# Fitting a nanobody to a helical patch on a DUF982 protein

This site asks a binder to cover methionines and other nonpolar side chains on a helical surface while also accommodating the acidic residues and arginines around them. Burying nonpolar surface is generally favorable, but burying a charge without a partner is costly. The target is a DUF982 domain-containing protein from an unclassified Mesorhizobium, and the binder is a nanobody (VHH). All structures and binding effects here are computed, and none is measured.

Target sequence: MALHWFNPPVPVRTERPGIIRNVNNAEKAGEELMKWTKRGPCWDLAVRVCMAVIFDEMGAEEARKAFLAAAKEEGTLLPPNGK

Starting nanobody: QVQLQESGGGLVQPGGSLRLSCAASGFTFDDAIMSWVRQAPGEGREWVSSILTDDGTTYYADSVKGRFTIARDNVKNTLYLLMDSLKSDDTAVYYCARIAASNWIPSWGQGTQVTVSS

The predicted pose of the binder on its target:
């Protein structure tokens, strides 16, 4: 089974300060989503979209867009160069 | 080792109802995403519904919203799909699938056949 890769990666903070995770597939995006706490409307949509992508109902780019929006909502999206 | 066993499929008339079950073992049921995925002959797999076992949040494909209900019983380690208002387009093999919260690679059951036919 092939992973559902997307580009460019979405850079997010981790629970370890200074450690960046470059999320580049729907499977990894799903793993990150499950760690998050706000779980607002962007998070809910991202979980739904990632599930649809994992089961080949949607393309991986849809997971990237939804995950990016959820990362902004959670407050974990890094600006360019990981600040 | 993750094991998933579906049951409850069968032949029903249009407008009928069925309840599918998936008995699960080999993992902690409360940290998973449990899903139903179906496949009609000659078609790709179609995601049907998911439930987050930790908080009970549910998701449905548009094609089944209002007709299907996903549910879980964390004590019995069992996933359910209650299917109402069945149509011929619902004819498929229905698979139970598990995704761990920490690893989004699906584990699959063997499937149960649902046939909606007059």
């Amino acid at each position: 089974m092939a992973l559902h890769w997307f580009n460019p990666p979405v850079p997010v903070r981790t629970e370890r300060p200074g450690i960046i995770r470059n999320v580049n597939n729907a499977e990894k995006a799903g793993e990150e989503l499950m760690k998050w706490t706000k779980r607002g409307p962007c998070w809910d949509l991202a979980v739904r979209v990632c599930m649809a992508v994992i089961f080949d109902e949607m393309g991986a780019e849809e997971a990237r867009k939804a995950f990016l929006a959820a990362a902004k909502e959670e407050g974990t999206l890094l600006p360019p160069n990981g600040k | 080792q993750v094991q998933l066993q579906e049951s409850g499929g069968g032949l029903v008339q249009p407008g009928g109802s069925l309840r599918l079950s998936c008995a699960a073992s080999g993992f902690t049921f409360d940290d998973a995403i449990m899903s139903w995925v179906r496949q009609a002959p000659g078609e790709g797999r179609e995601w049907v519904s998911s439930i987050l076992t930790d908080d009970g949040t549910t998701y449905y494909a548009d094609s089944v919203k209002g007709r299907f209900t996903i549910a879980r019983d964390n004590v019995k380690n069992t996933l359910y799909l209650l299917m109402d208002s069945l149509k011929s387009d619902d004819t498929a093999v229905y698979y139970c699938a598990r995704i761990a919260a920490s690893n989004w690679i699906p584990s699959w059951g063997q499937g149960t056949q649902v046939t909606v036919s007059s």

Numbering runs sequentially along each chain and follows no antibody scheme. Each mutant is made from and compared with the parent, meaning the best design so far.

## 1. S50N

S50N ranks far worse than the parent. Ser50 in CDR2 rests against target Met51, and Asn keeps that contact, but the binder's Leu52 loses target Met34 and its Tyr59 loses target Val47. The larger amide may crowd this spot and lift its neighbors away.

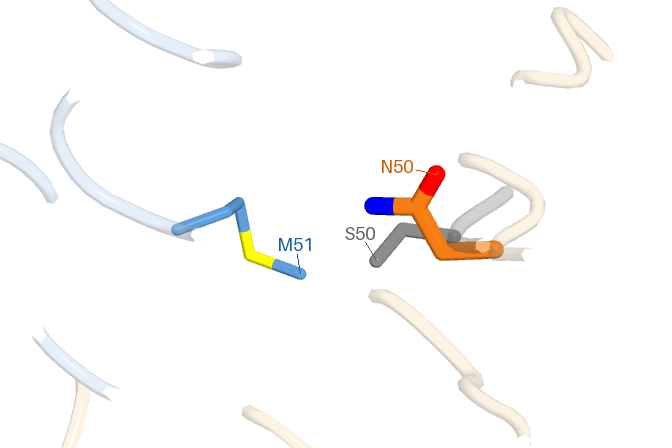
S50N beside target Met51, with the old side chain gray, the new one orange and the target blue. Dashes in these pictures mark polar contacts in a single prediction; the text counts only contacts that most of the models share.

## 2. I33E

The predicted effect of I33E is strongly negative. Ile33 in CDR1 lies against target Met51. The mutant cannot be placed reliably, so its contacts are unknown, but a carboxylate beside methionine would plausibly shed water without finding a partner.

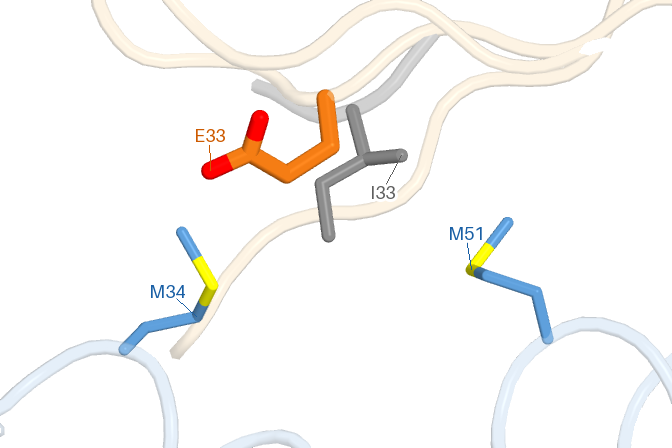
I33E laid onto the parent's pose, with target Met34 and Met51.

## 3. Y59K

Y59K scores below the parent. Tyr59 in CDR2 hydrogen-bonds to target Asp44 and lies across Asp44, Val47 and Arg48. Lys forms a salt bridge with Asp44 and still touches Arg48, but gives up Val47. An exposed ion pair apparently cannot replace a ring that offers both broad packing and a hydroxyl.

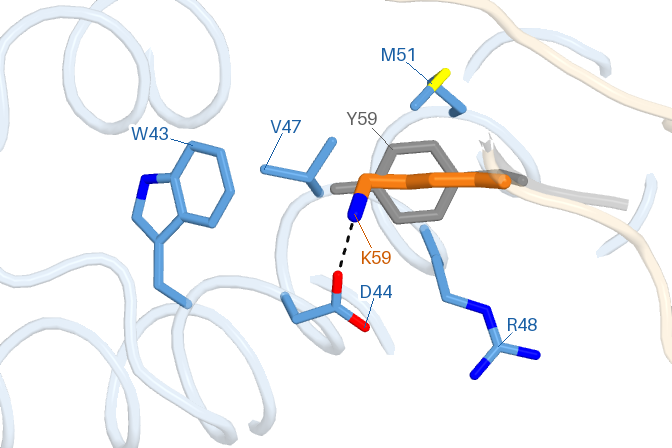
Y59K with target Trp43, Asp44, Val47, Arg48 and Met51.

## 4. L52F + I99V + A101L

L52F + I99V + A101L ranks about level with the parent, which stays. In CDR2, Phe52 keeps target Met34 and trades Trp43 for Val47. In CDR3, Val99 only grazes target Phe55, where Ile packed, and Leu101 meets Met34 as Ala did. The salt bridge from binder Asp55 to target Arg39 disappears. The edits may cancel, or each may matter little.

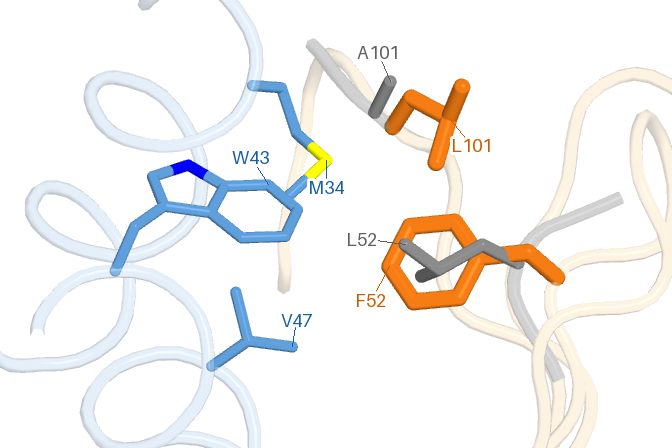
L52F and A101L with target Met34, Trp43 and Val47.

## 5. I33V + Y59M + I99W

I33V + Y59M + I99W is a much poorer predicted binder, with no dependable pose. The edits shorten the side chain facing target Met51, remove the hydroxyl that bonds to Asp44, and put a bulky indole beside Phe55. Any of these could hurt, and this mutant cannot separate them.

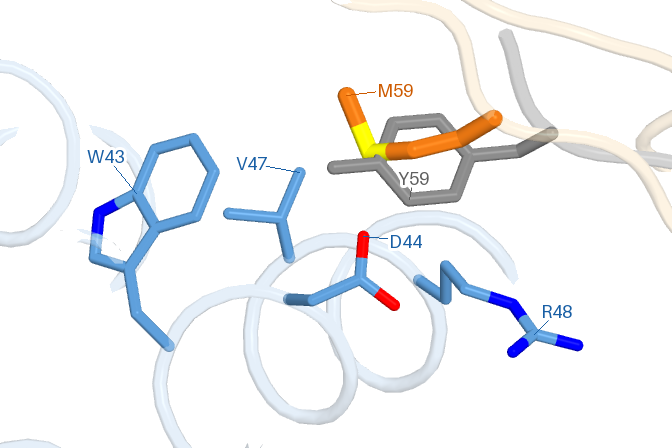
Y59M with target Trp43, Asp44, Val47 and Arg48.

## 6. A32S

A32S is expected to enhance affinity and becomes the parent. Neither Ala nor Ser at this CDR1 position makes a lasting target contact, and the only interface change is that framework Glu46 leaves target Glu57. The contacts do not clearly explain the gain, although a hydroxyl might help organize the loop next to Ile33.

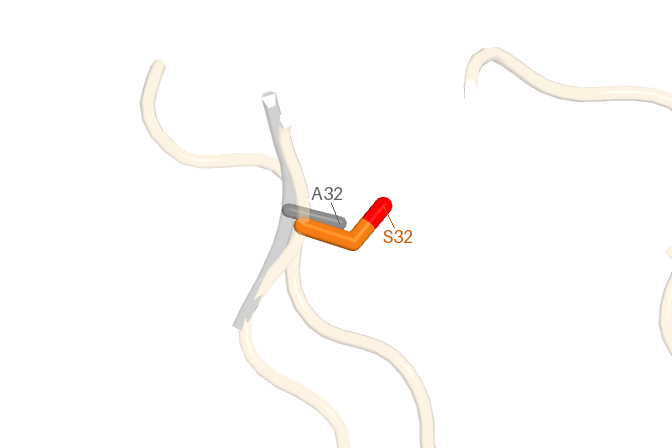
A32S, with no target residue near enough to draw.

## 7. R98I

R98I ranks worse than the new parent. This CDR3 position has no stable target contact with either side chain. Binder Leu52 gains target Trp43 and binder Asp54 gains a salt bridge to Arg39, so added contacts do not guarantee improvement. Arg98 may instead support the shape of its own loop.

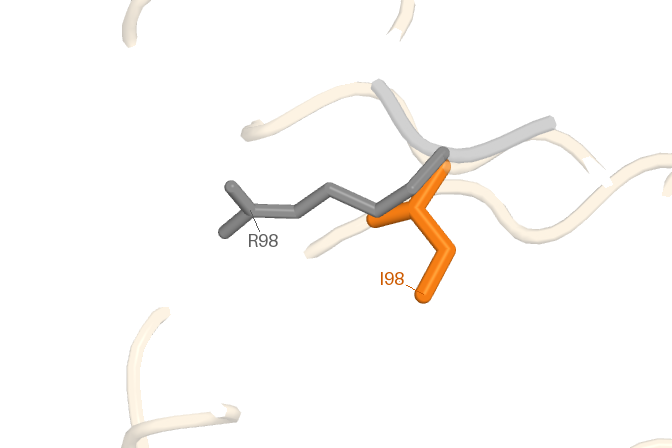
R98I, with no target residue in drawing range.

## 8. D31I

For D31I, the predicted effect is negative. Neither residue at this CDR1 position engages the target consistently, so the contacts offer no explanation. One possibility is that a solvent-facing position suits a charged side chain better than a greasy one.

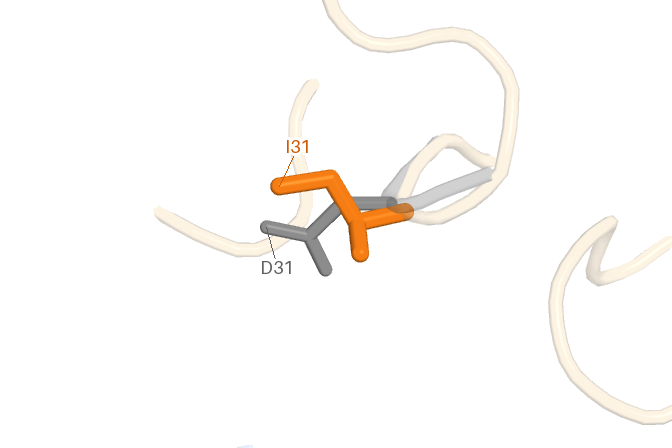
D31I, with no target residue close enough to show.

## 9. A101L

A101L alone leaves predicted binding about unchanged and is not kept. Ala and Leu both touch target Met34, so extra aliphatic bulk at this CDR3 position seems to add nothing.

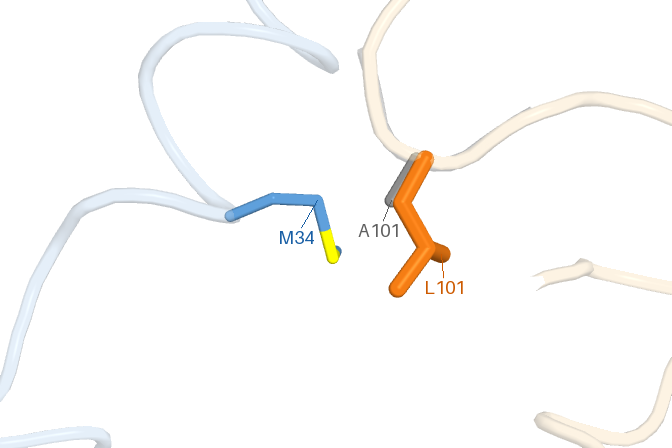
A101L beside target Met34.

## 10. L52I

L52I scores about the same as the parent, which is retained. Leu52 rests on target Met34, whereas Ile only brushes Trp43. Meanwhile binder Ile33 picks up Met34 and binder Ile105 reaches Glu27, which may compensate for the looser CDR2 contact.

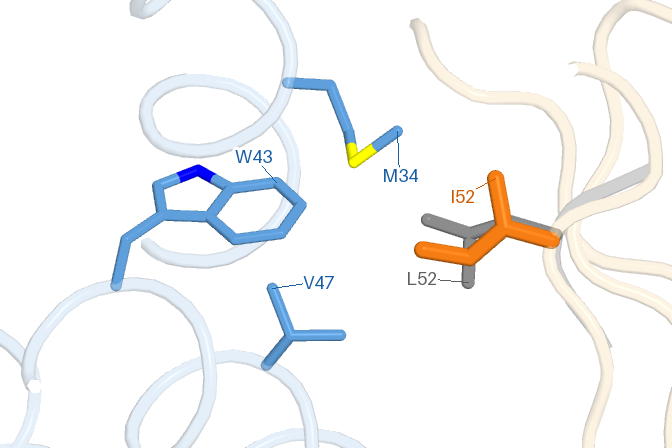
L52I with target Met34, Trp43 and Val47.

## 11. A101H

A101H is a better predicted binder and is carried forward alongside A32S. His101 touches target Met34, as Ala did. Elsewhere, binder Ile33 gains Met34, Leu52 gains Trp43, and Asp54 forms a salt bridge with Arg39.

Since Leu here is neutral, size alone is an unlikely reason. The flat, polar imidazole may suit the methionine's sulfur and its surroundings better. The Trp43 and Arg39 contacts also appear with the unfavorable R98I, so they are probably not the whole explanation.

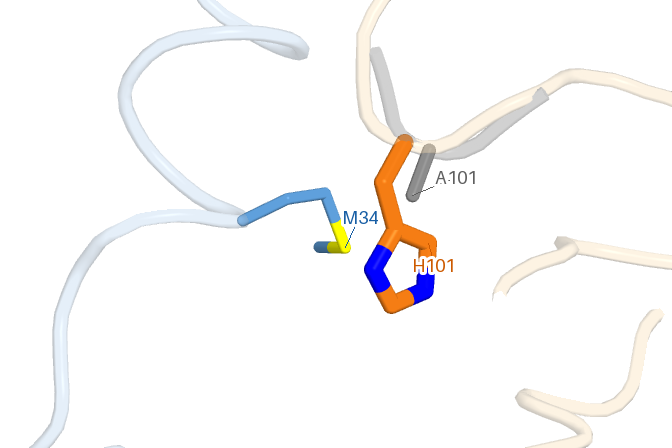
A101H beside target Met34.

## 12. A100S

The predicted effect of A100S is neutral, and the parent stands. Neither side chain holds a target contact, and this CDR3 position appears to accept either small residue.

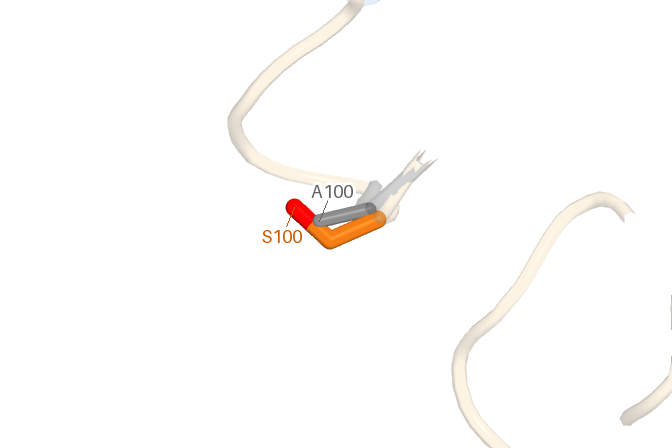
A100S, with no target residue near enough to draw.

## 13. I99W

I99W scores far below the parent. Ile99 sits against target Met51 and Phe55, and Trp keeps both while adding Ile54. However, binder Ala97 and Pro106 both lose Phe55, and Trp104 exchanges its hydrogen bond to the backbone of target Gly30 for a backbone hydrogen bond to Glu31.

The indole probably overfills the space and disrupts the packing around Phe55. It may have contributed to the drop in mutant 5 as well.

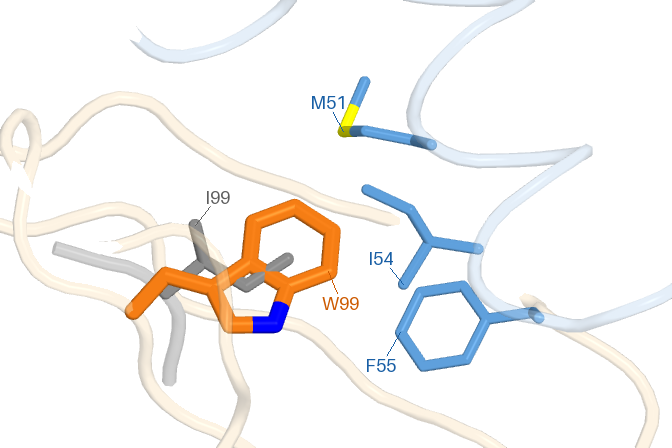
I99W with target Met51, Ile54 and Phe55.

## 14. N103P

N103P is expected to reduce affinity. Asn and Pro at this CDR3 position both just skim target Glu31. Around them, binder Ser102 settles onto Glu31 and Ile99 gains target Ile54, while Pro106 loses it. Proline's restricted backbone may bend the loop into a less suitable shape.

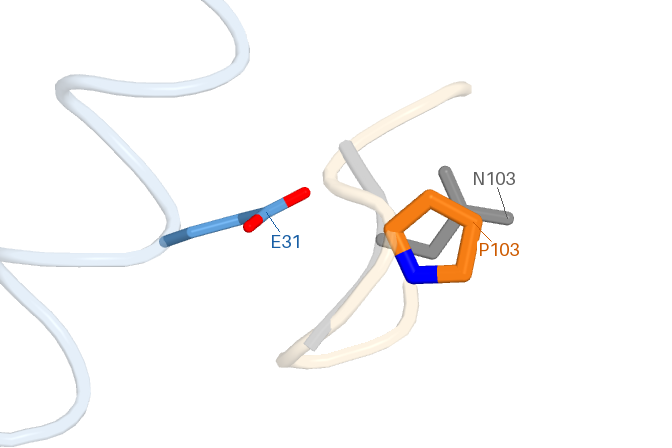
N103P beside target Glu31.

## 15. S102P

S102P ranks far worse than the parent. Pro makes fuller contact with target Glu31 than Ser does, and framework Arg45 gains a salt bridge to target Asp56, but binder Asp55 loses its bridge to Arg39. Such distant changes suggest that constraining CDR3 alters how the whole nanobody sits.

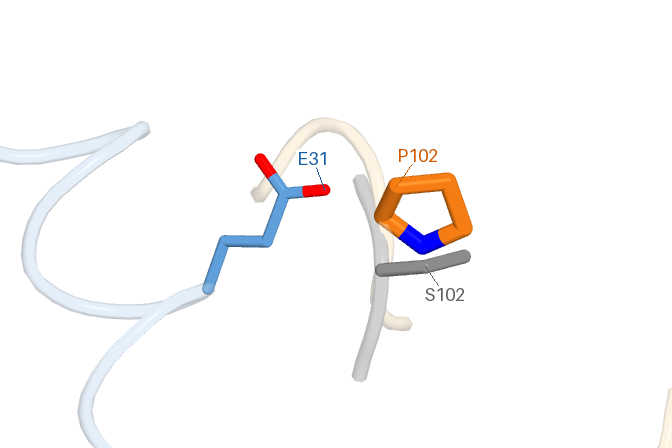
S102P beside target Glu31.

## 16. I99V + A100S + I105R

I99V + A100S + I105R scores above the parent and replaces it. Val99 only lightly touches target Met51 and Ile54, where Ile packed against Met51 and Phe55. Ser100 has no persistent contact, and position 105 in CDR3 moves from target Met1 to Leu3. Binder Pro106 loses Ile54, and Trp104 makes the same hydrogen-bond exchange as in I99W, so that exchange does not track the outcome.

Arg105 is a tempting explanation, because its long chain can pack while its charge may complement an acidic neighborhood. However, it forms no modelled salt bridge, and the gain can only be assigned to the edits together.

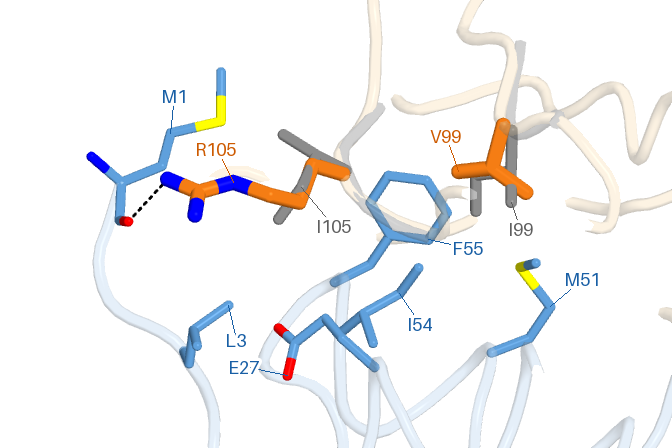
I105R and I99V with target Met1, Leu3, Glu27, Met51, Ile54 and Phe55.

## 17. I33R + H101P + W104F

The predicted effect of I33R + H101P + W104F is negative. Trp104 in CDR3 spans target Glu27, Gly30, Glu31, Met34, Cys50, Met51 and Ile54. The smaller Phe loses Glu27, Glu31 and Cys50, along with the backbone hydrogen bond. Arg33 leaves Met34, keeps Met51, reaches Ala52 and Phe55, and pairs with target Glu57. Pro101 keeps Met34 and adds Met51.

The nanobody also shifts, separating its Val37 from target Phe55 and breaking the Trp47 backbone hydrogen bond to Glu57 and the Asp55 bridge to Arg39. The new contacts apparently fail to repay these losses, though no single edit can be blamed.

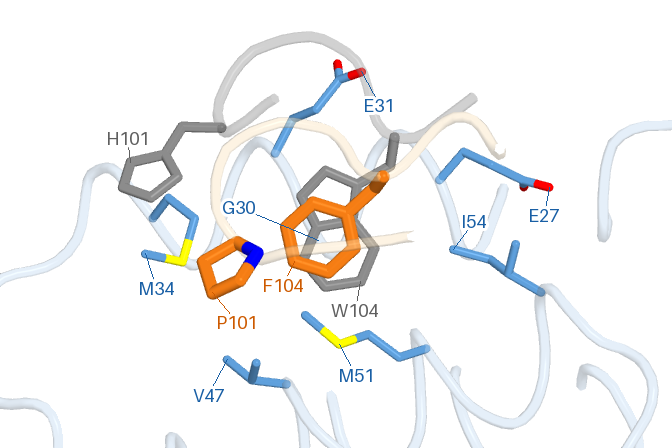
W104F and H101P with target Glu27, Gly30, Glu31, Met34, Val47, Met51 and Ile54.

## 18. R105G

R105G is a poorer predicted binder than the parent. Arg105 leans on target Leu3, and Gly holds no contact. Lost packing, lost charge or a floppier backbone could each be responsible. This favors Arg over Gly, but does not isolate its advantage over the original Ile.

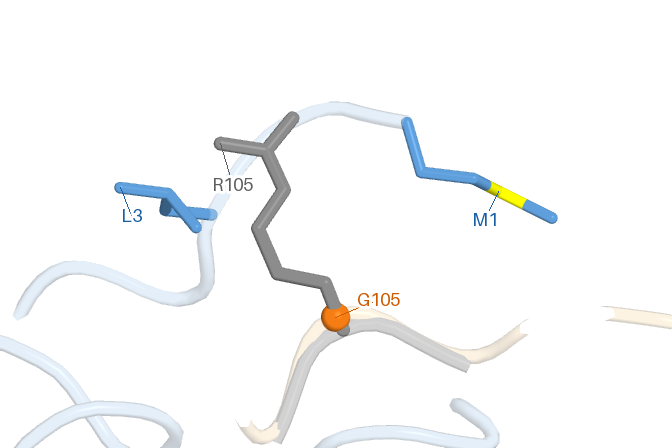
R105G with target Met1 and Leu3.

## The resulting design

The best design is mutant 16, which carries A32S + I99V + A100S + A101H + I105R relative to the start. It ranks far better than the starting nanobody, and its interface is predicted with confidence.

Final sequence: QVQLQESGGGLVQPGGSLRLSCAASGFTFDDSIMSWVRQAPGEGREWVSSILTDDGTTYYADSVKGRFTIARDNVKNTLYLLMDSLKSDDTAVYYCARVSHSNWRPSWGQGTQVTVSS

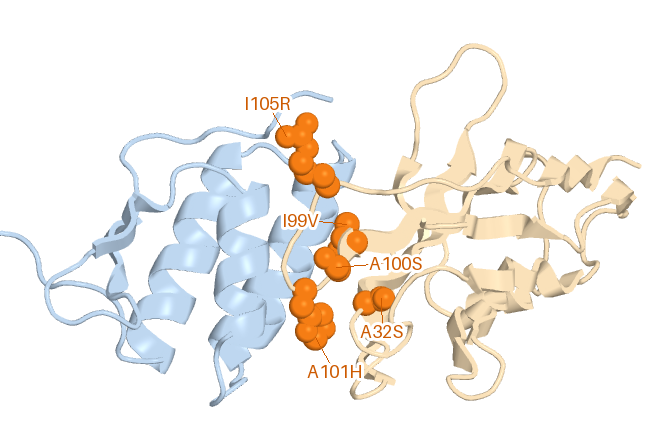
The final complex, with the target pale blue, the binder pale orange and side chains that differ from the start as orange spheres.

## What this target wants from a binder

The predictions favor a closely fitted nonpolar center. Target Phe55 is surrounded by the binder's Ser35, Val37, Trp47, Ala97, Pro106 and Trp108, so the framework shares the interface with the loops. Target Met34 and Met51 are covered by aliphatic Ile33 and the broad ring of Trp104. At binder position 101, next to Met34, His is preferred to Ala or Leu.

At the rim, the models favor side chains that combine packing with polarity: Tyr59 at target Asp44, and Arg105 along target Leu3. Binder Asp54 and Asp55 supply acidic partners for target Arg39. Away from direct contact, Ser32 is favored, and Asp31 and Arg98 each fare better than Ile.

For predicted affinity, keep binder position 50 small and position 99 at the size of Val or Ile. Avoid Glu at 33, Lys at 59, Pro at 102 or 103, and Gly at 105. Positions 52 and 100 tolerate conservative changes. Judge any new contact together with what the neighboring residues lose, since several mutants here gain a salt bridge or extra packing and still rank worse.